Minibinder design against a sponge LTD domain-containing protein

The target is the LTD domain-containing protein of Amphimedon queenslandica.

Target sequence: MSSGGDLTLQVTLCETVNIPPYSELETLSSVNDFSSQVGDWLLEDSLLGSKRINATTARAIITPNSHVVVRLINPTDTPVTIYKSTRVASITKLPQVNLCGVSQSTAIP

Starting binder sequence: SWYRVRIRRIYREERGGTVPRYEVEYDVPYPTEAEARRALRRFKRNILARLGDEVLRTNMVVIEDN

Predicted structure:
């Protein structure tokens, strides 16, 4: 599991969903290999750039659970179906810094 | 040359299987400014009409990538 660095967990859909054009929906997803965790984690999209699936998962800061509600967006003018068990996101632990929730998340230059 | 529609949403509270700190963010890429701005209008129409009381604020903008 741990490789001496950051821990990343995969997030997969619990059920097949259909997203209308230029629309979003929320859906329950499963965090693979979940164990009790503390602190803030970053949920990030795993769908962007897929040649098969035209959808994106919203980025969010969460406290991990065995399940997590993700928000999916269809950026196109045609409906999108995403099947059960599709990996839609990953979560990684944010750097643990004892400063009040600051830009030290180093997200962007 | 690429453009992104950035949708940032601030929530009052989160429930269920996720606990967002108060906001979520979408970045949706488009190859041209015209496509991005059209998408922005479609997102505003389709998403804002369906937001519930759990959403405190939504910001939607087009950003040009370098």
């Amino acid at each position: 599991m741990s490789s001496g660095g950051d821990l990343t967990l995969q997030v997969t859909l619990c059920e097949t969903v259909n997203i209308p054009p230029y629309s979003e929906l929320e859906t329950l997803s499963s965090v693979n290999d979940f164990s009790s965790q503390v602190g803030d984690w970053l949920l990030e999209d795993s769908l962007l750039g897929s040649k098969r699936i035209n959808a994106t998962t919203a980025r969010a800061i969460i406290t991990p659970n065995s399940h997590v509600v993700v928000r999916l967006i269809n950026p196109t003018d045609t409906p999108v179906t995403i099947y059960k068990s599709t990996r839609v996101a990953s979560i990684t632990k944010l750097p643990q810094v004892n400063l009040c929730g600051v830009s030290q998340s180093t997200a962007i230059p | 040359s690429w453009y992104r529609v950035r949708i940032r949403r601030i929530y009052r509270e989160e429930r269920g299987g996720t606990v967002p700190r108060y906001e979520v963010e979408y970045d949706v890429p488009y190859p041209t400014e015209a496509e991005a701005r059209r998408a922005l209008r479609r997102f505003k129409r389709n998403i804002l009409a369906r937001l519930g009381d759990e959403v405190l604020r939504t910001n939607m903008v087009v950003i040009e990538d370098n």

Every structure here is computed, and every statement about binding rests on a prediction rather than a measurement.

1. The binder edits P29M and I47D are predicted to diminish binding sharply. In the starting design, our first baseline, Pro29 on strand 2 has no lasting target contact, while Ile47 on the helix rests against target Glu24. Aspartate would put one negative charge beside another, a plausible cost, but the variant has no reliable pose to confirm it.

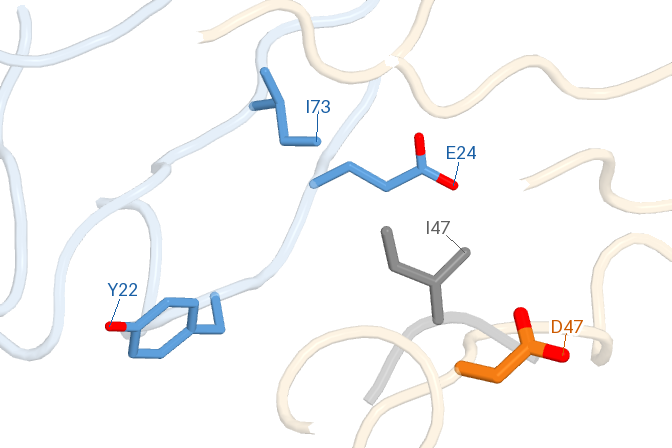
I47D overlaid on the baseline pose near target Tyr22, Glu24 and Ile73, with the old side chain gray, the new one orange and target residues blue. Throughout, dashed lines are the polar contacts of just the one model drawn; the text counts only contacts that most of the models share.

2. With E25K and R42A, the modelled interface deteriorates. Binder Glu25, on strand 2, holds target Arg59 through a backbone hydrogen bond and a salt bridge. Lysine keeps neither, the pose shifts, and binder Arg21 loses its backbone bond to target Ile61. Ala42 on the helix still meets target Tyr22, so the charge reversal is the likelier cause.

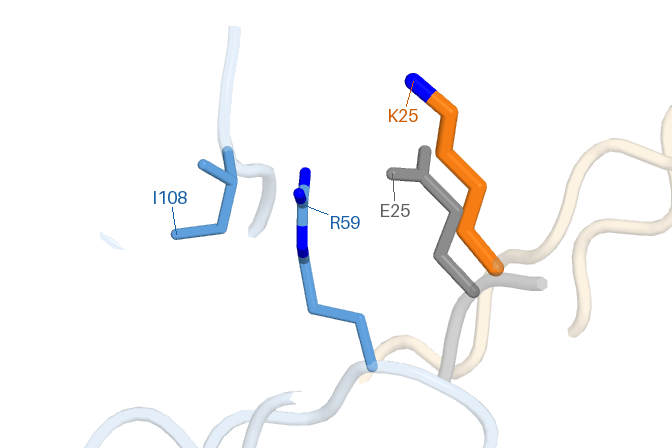
E25K with target Arg59 and Ile108.

3. R9L and D27E together make the modelled interface deteriorate badly. Binder Arg9, on strand 1, forms a salt bridge with target Glu24 but also lies near the like charge of target Arg71. Binder Asp27 has no stable contact. The variant cannot be placed with confidence, so neither edit can be singled out.

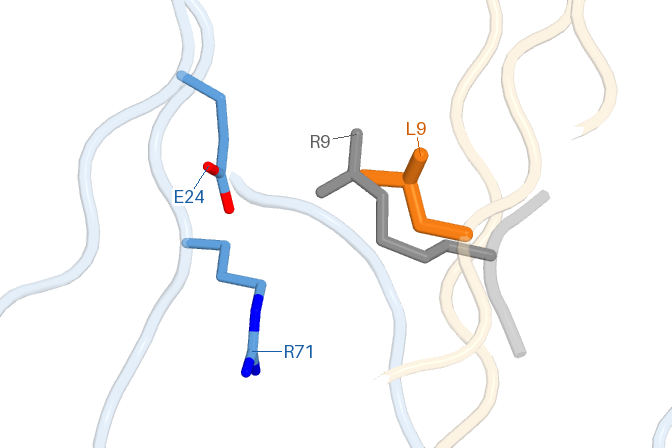
R9L with target Glu24 and Arg71.

4. Pairing G17S with I47Y is predicted to diminish binding greatly, and no dependable pose emerges. Binder Gly17, in a loop, only grazes target Asn65 and His67. Tyrosine may be too bulky for the place Ile47 occupies against target Glu24, though losing a flexible glycine could also matter.

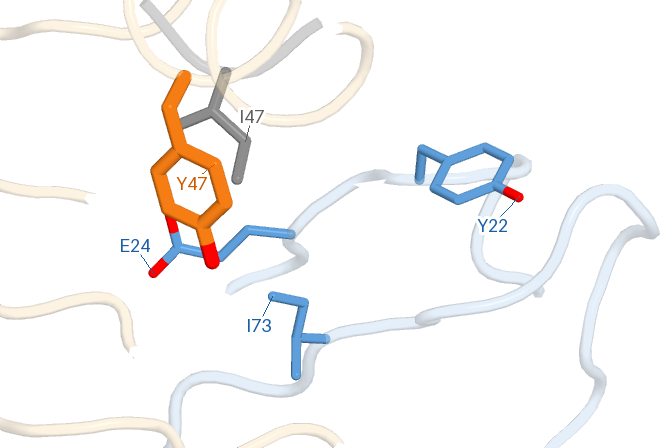
I47Y with target Tyr22, Glu24 and Ile73.

5. The modelled interface improves with P20Y and Y26H, both on strand 2. Binder His26 keeps the tyrosine's hydrogen bond to target Glu24 and its packing against Ala58 and Ile73, and adds target Arg71. The smaller polar ring may fit this mixed surface better. However, the pose also shifts: binder position 20 trades target Ala60 for Ala107, and binder Arg21 lets go of target Asp40 and Ile61. The credit is shared, and this variant becomes the baseline.

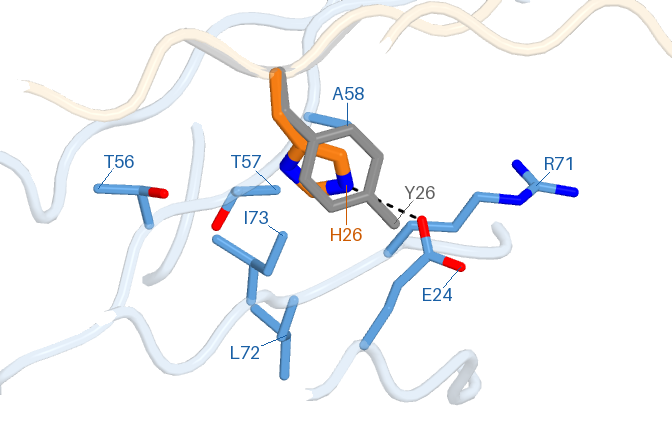
Y26H with target Glu24, Ala58, Arg71 and Ile73.

6. R9A plus R21Q is predicted to diminish binding severely. Alanine cannot make binder Arg9's salt bridge to target Glu24, while binder Arg21 by now only skims the target around Thr106 and Ile108. With no trustworthy pose for the variant, these contacts do not establish a cause.

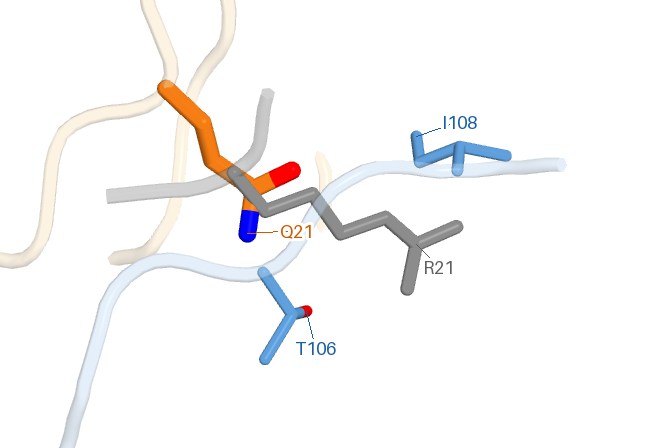
R21Q overlaid on the baseline pose near target Thr106 and Ile108.

7. Under I7S, E23N and E25L, the modelled interface deteriorates steeply, leaving no credible pose. Binder Ile7 brushes target Ile73, and binder Glu23 hydrogen-bonds to target Ser103. Leucine at binder position 25 cannot form the salt bridge with target Arg59, a likely cost that echoes variant 2.

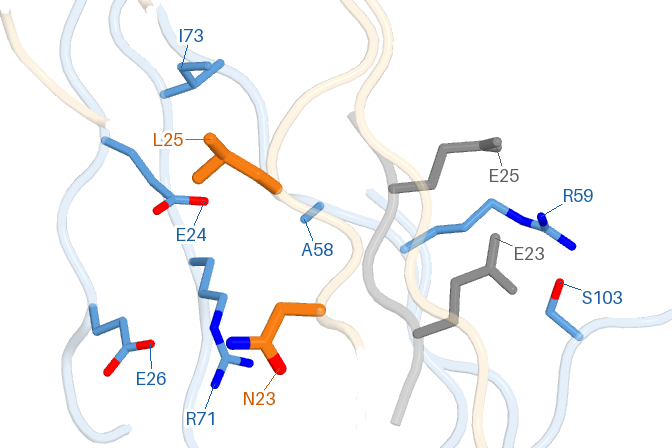
E23N and E25L overlaid on the baseline pose near target Arg59 and Ser103.

8. A large drop in binding is predicted for E23Q with A39I, and the pose is uncertain. Glutamine could in principle keep binder Glu23's hydrogen bond to target Ser103. Binder Ala39 sits on the helix directly against target Tyr22, where a branched isoleucine may not have room.

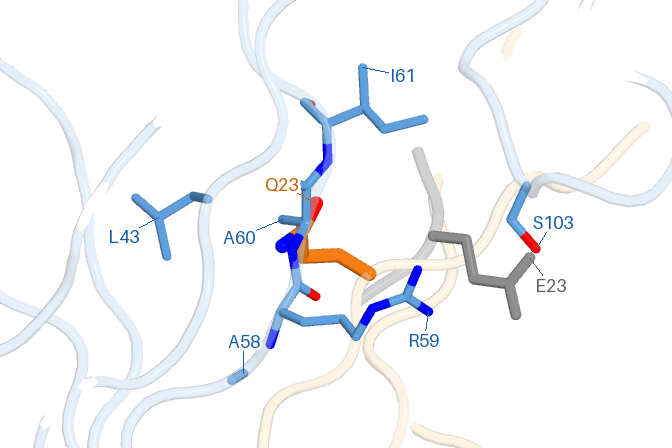
E23Q overlaid on the baseline pose near target Arg59, Ala60 and Ser103.

9. P29G and Y30P cause the modelled interface to deteriorate drastically, with no settled pose. In the baseline, binder Pro29 leans on target Leu48 and binder Tyr30 hydrogen-bonds to the backbone of target Pro75. The edits remove both side chains, and moving the proline probably distorts this end of strand 2.

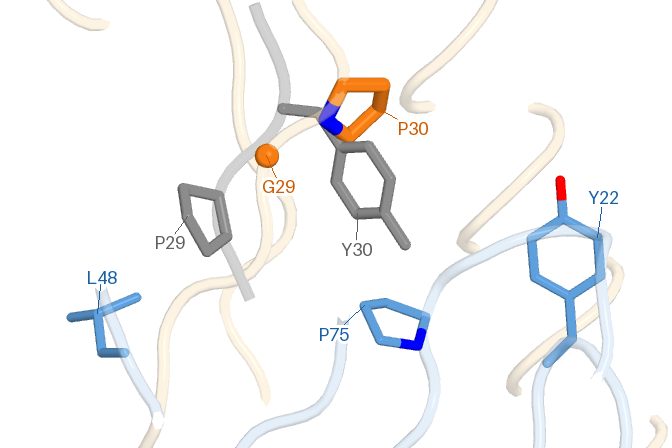
Y30P and P29G with target Tyr22, Leu48 and Pro75.

10. Y22D with F43I is predicted to diminish binding. Binder Tyr22 has no persistent contact, and its replacement just reaches target Ala60. On the helix, Ile43 still meets target Tyr22 and Ile73, as Phe43 does, but may fill that hydrophobic patch less well. The pose shifts, and a new salt bridge from binder Arg15 to target Glu26 does not make up the loss.

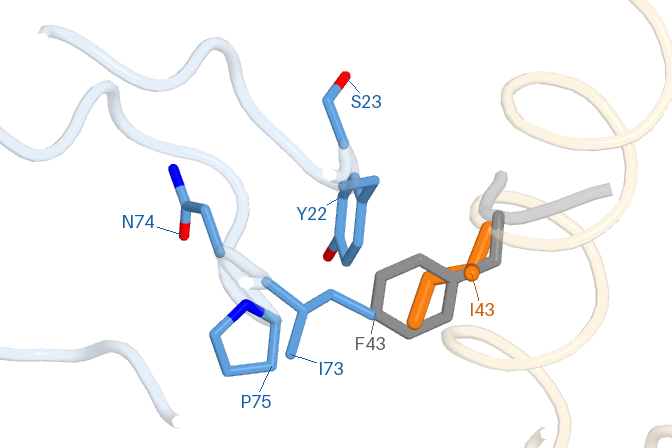
F43I with target Tyr22, Ile73 and Pro75.

11. R9T and E23A are predicted to boost binding. The binder gives up Arg9's salt bridge to target Glu24 and Glu23's hydrogen bond to target Ser103, so neither is essential. Meanwhile binder Val24 gains packing against target Ala60 and His26 against target Leu72, although binder Arg6 approaches the like charge of target Arg59. Removing the repulsion between Arg9 and target Arg71 cannot be the whole story, since the leucine and alanine variants remove it too. Threonine's preference for strands may help. Both edits enter the baseline.

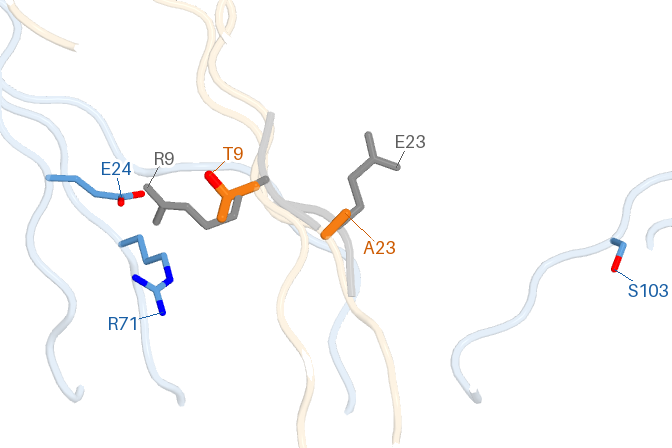
E23A and R9T with target Glu24, Arg71 and Ser103.

12. The modelled interface deteriorates heavily on adding A23Q and V28K, and no convincing pose remains. Binder Ala23 lightly touches target Arg59 and Ala60, and binder Val28 lies against target Pro75. Lysine would bring a charge to that nonpolar contact, though glutamine at position 23 also features in the poorly faring variant 8.

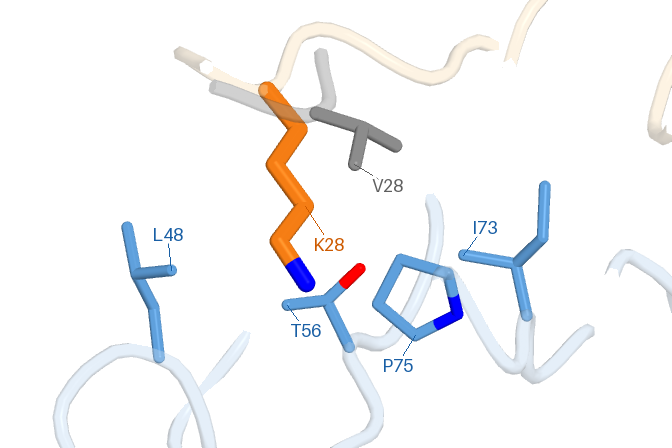
V28K overlaid on the baseline pose near target Leu48, Ile73 and Pro75.

13. I7V and E54R are predicted to diminish binding dramatically. Binder Ile7 has only a glancing contact with target Ile73, and binder Glu54, in a loop, lies near the like charge of target Glu26. Arginine would seem to suit that neighbour, yet the variant has no reliable pose. The contacts do not explain this result.

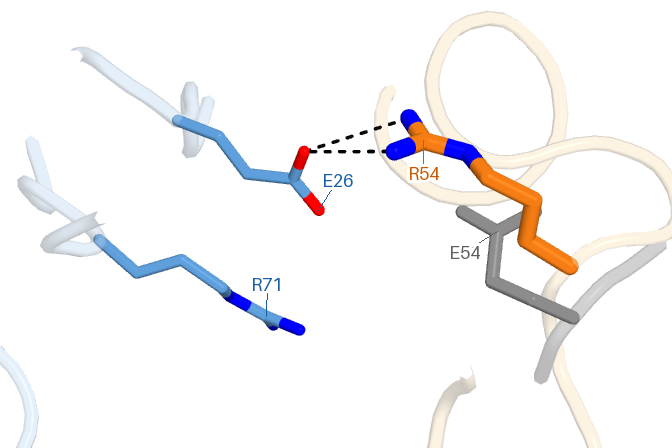
E54R with target Glu26 and Arg71.

14. Combining Y11H with the reversion H26Y makes the modelled interface deteriorate sharply. Binder Tyr11, on strand 1, both hydrogen-bonds to target Arg71 and lies against it, whereas the shorter histidine hardly reaches it. Binder Tyr26 keeps the bond to target Glu24 but loses Leu72, and binder Val24 leaves target Ala60. Either ring swap could contribute.

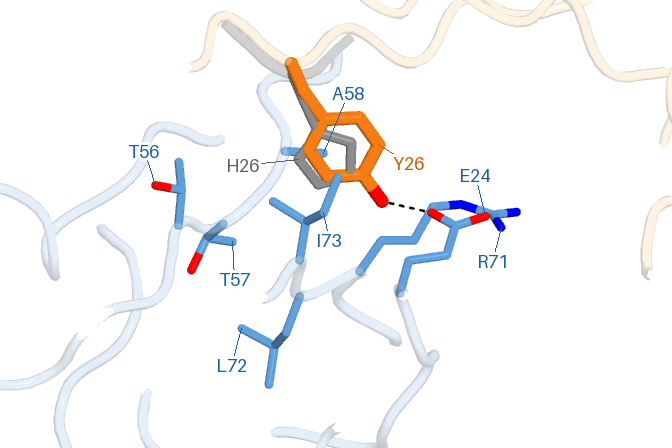
H26Y with target Glu24, Ala58, Arg71, Leu72 and Ile73.

15. A boost in binding is predicted for R21W, R42M and L51Q. The edited binder sites show little change: Trp21 grazes target Gln104 where arginine grazed Thr106, Met42 still lies against target Tyr22, and Gln51 in a loop makes no regular contact. The gains appear elsewhere. Binder Tyr22 hydrogen-bonds to target Arg71, binder Arg38 bonds to target Tyr22, and binder Val28 reaches target Ile73, though binder Val24 leaves target Ala60. The edits may help indirectly, and all three join the baseline.

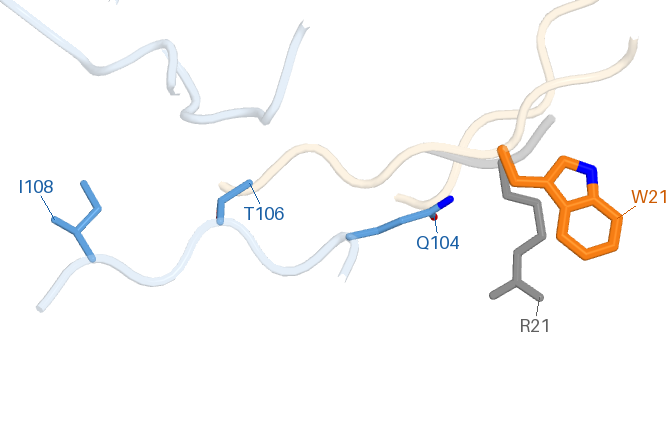
R21W with target Gln104, Thr106 and Ile108.

16. Y11H and V24T are predicted to diminish binding steeply. Binder Tyr11 and Val24 both lie against target Arg71, but their replacements only brush it, and binder Tyr22 loses its hydrogen bond there. Binder His26 exchanges target Glu24 and Arg71 for Thr56 and Thr57. The group of side chains around Arg71 appears to come apart.

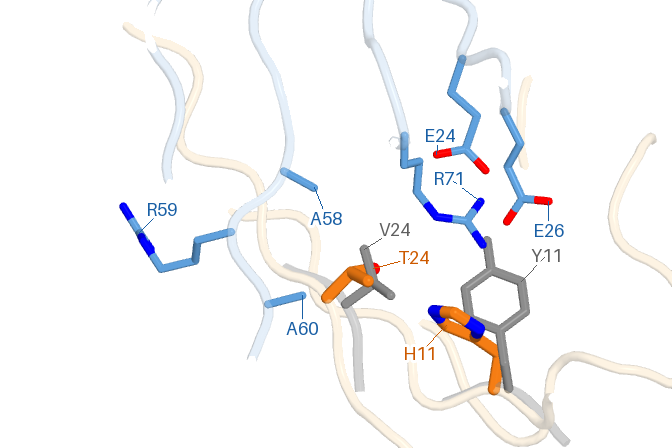
V24T and Y11H with target Glu24, Ala60 and Arg71.

17. With Y11H and W21I, the modelled interface deteriorates greatly. Here binder His11 keeps both the hydrogen bond and the packing with target Arg71, while Ile21 loses the faint contact with target Gln104. Binder His26 parts from target Arg71, and binder Val28 from target Ile73. These modest changes only partly explain so large a loss.

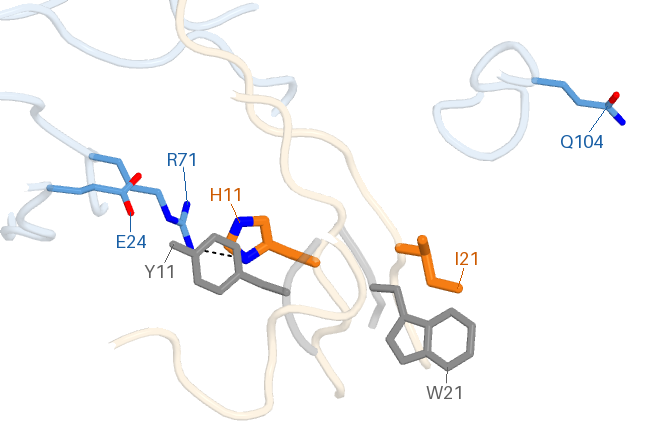
W21I and Y11H with target Glu24, Arg71 and Gln104.

18. Y11H, V24T and V28I are predicted to diminish binding. Binder His11 and Thr24 both rest against target Arg71, but the hydrogen bond from position 11 is gone, and binder His26 trades target Arg71 for Thr57. The loss is milder than in variant 16, which differs only in lacking V28I. In that background isoleucine helps, perhaps by covering target Ile73 and Pro75 more fully.

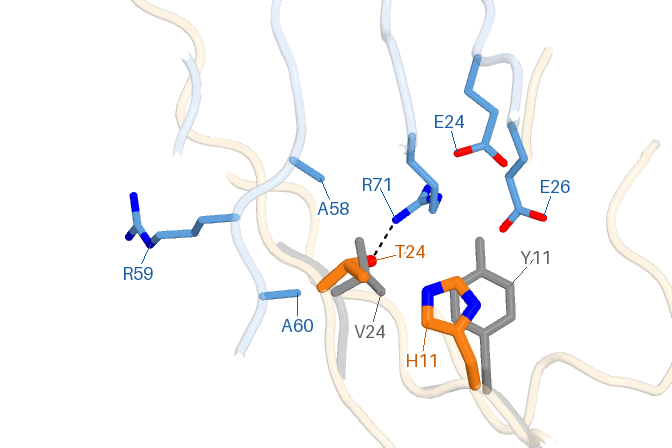
V24T and Y11H with target Glu24, Ala60 and Arg71.

The best design is variant 15, carrying R9T, P20Y, R21W, E23A, Y26H, R42M and L51Q. It has a confidently modelled interface and is predicted to bind far better than the starting design.

Final binder sequence: SWYRVRIRTIYREERGGTVYWYAVEHDVPYPTEAEARRALRMFKRNILARQGDEVLRTNMVVIEDN

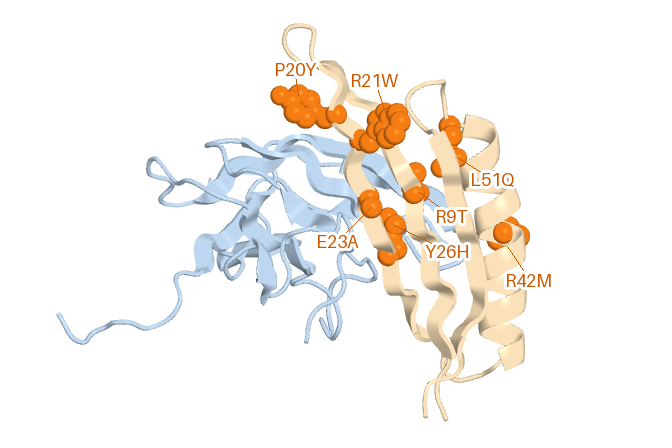
The final complex, with the target pale blue, the binder pale orange and side chains that differ from the start as orange spheres.

The predictions favor a binder whose second strand pairs with the target backbone at Arg59, with acidic Glu25 and Asp27 meeting that arginine's charge. Target Arg71 is best surrounded by uncharged binder residues: Tyr11 and Tyr22 for hydrogen bonds, and Val24 and His26 for packing, with His26 also bonding to target Glu24.

The target's patch of Tyr22, Ile73 and Pro75 calls for nonpolar partners, namely a branched side chain at binder position 28, a small Ala39, Met42 and an aromatic Phe43. Binder Pro29 and Ile47 extend the packing, while Tyr30, Arg38 and Asn46 add hydrogen bonds around it.

The predictions disfavor variants with histidine at binder position 11, loss of the acid at 25, lysine at 28, an amide at 23, glycine and proline at 29 and 30, or aspartate or tyrosine at 47. Each of these comes with other edits, so the warnings apply most firmly to the combinations tried.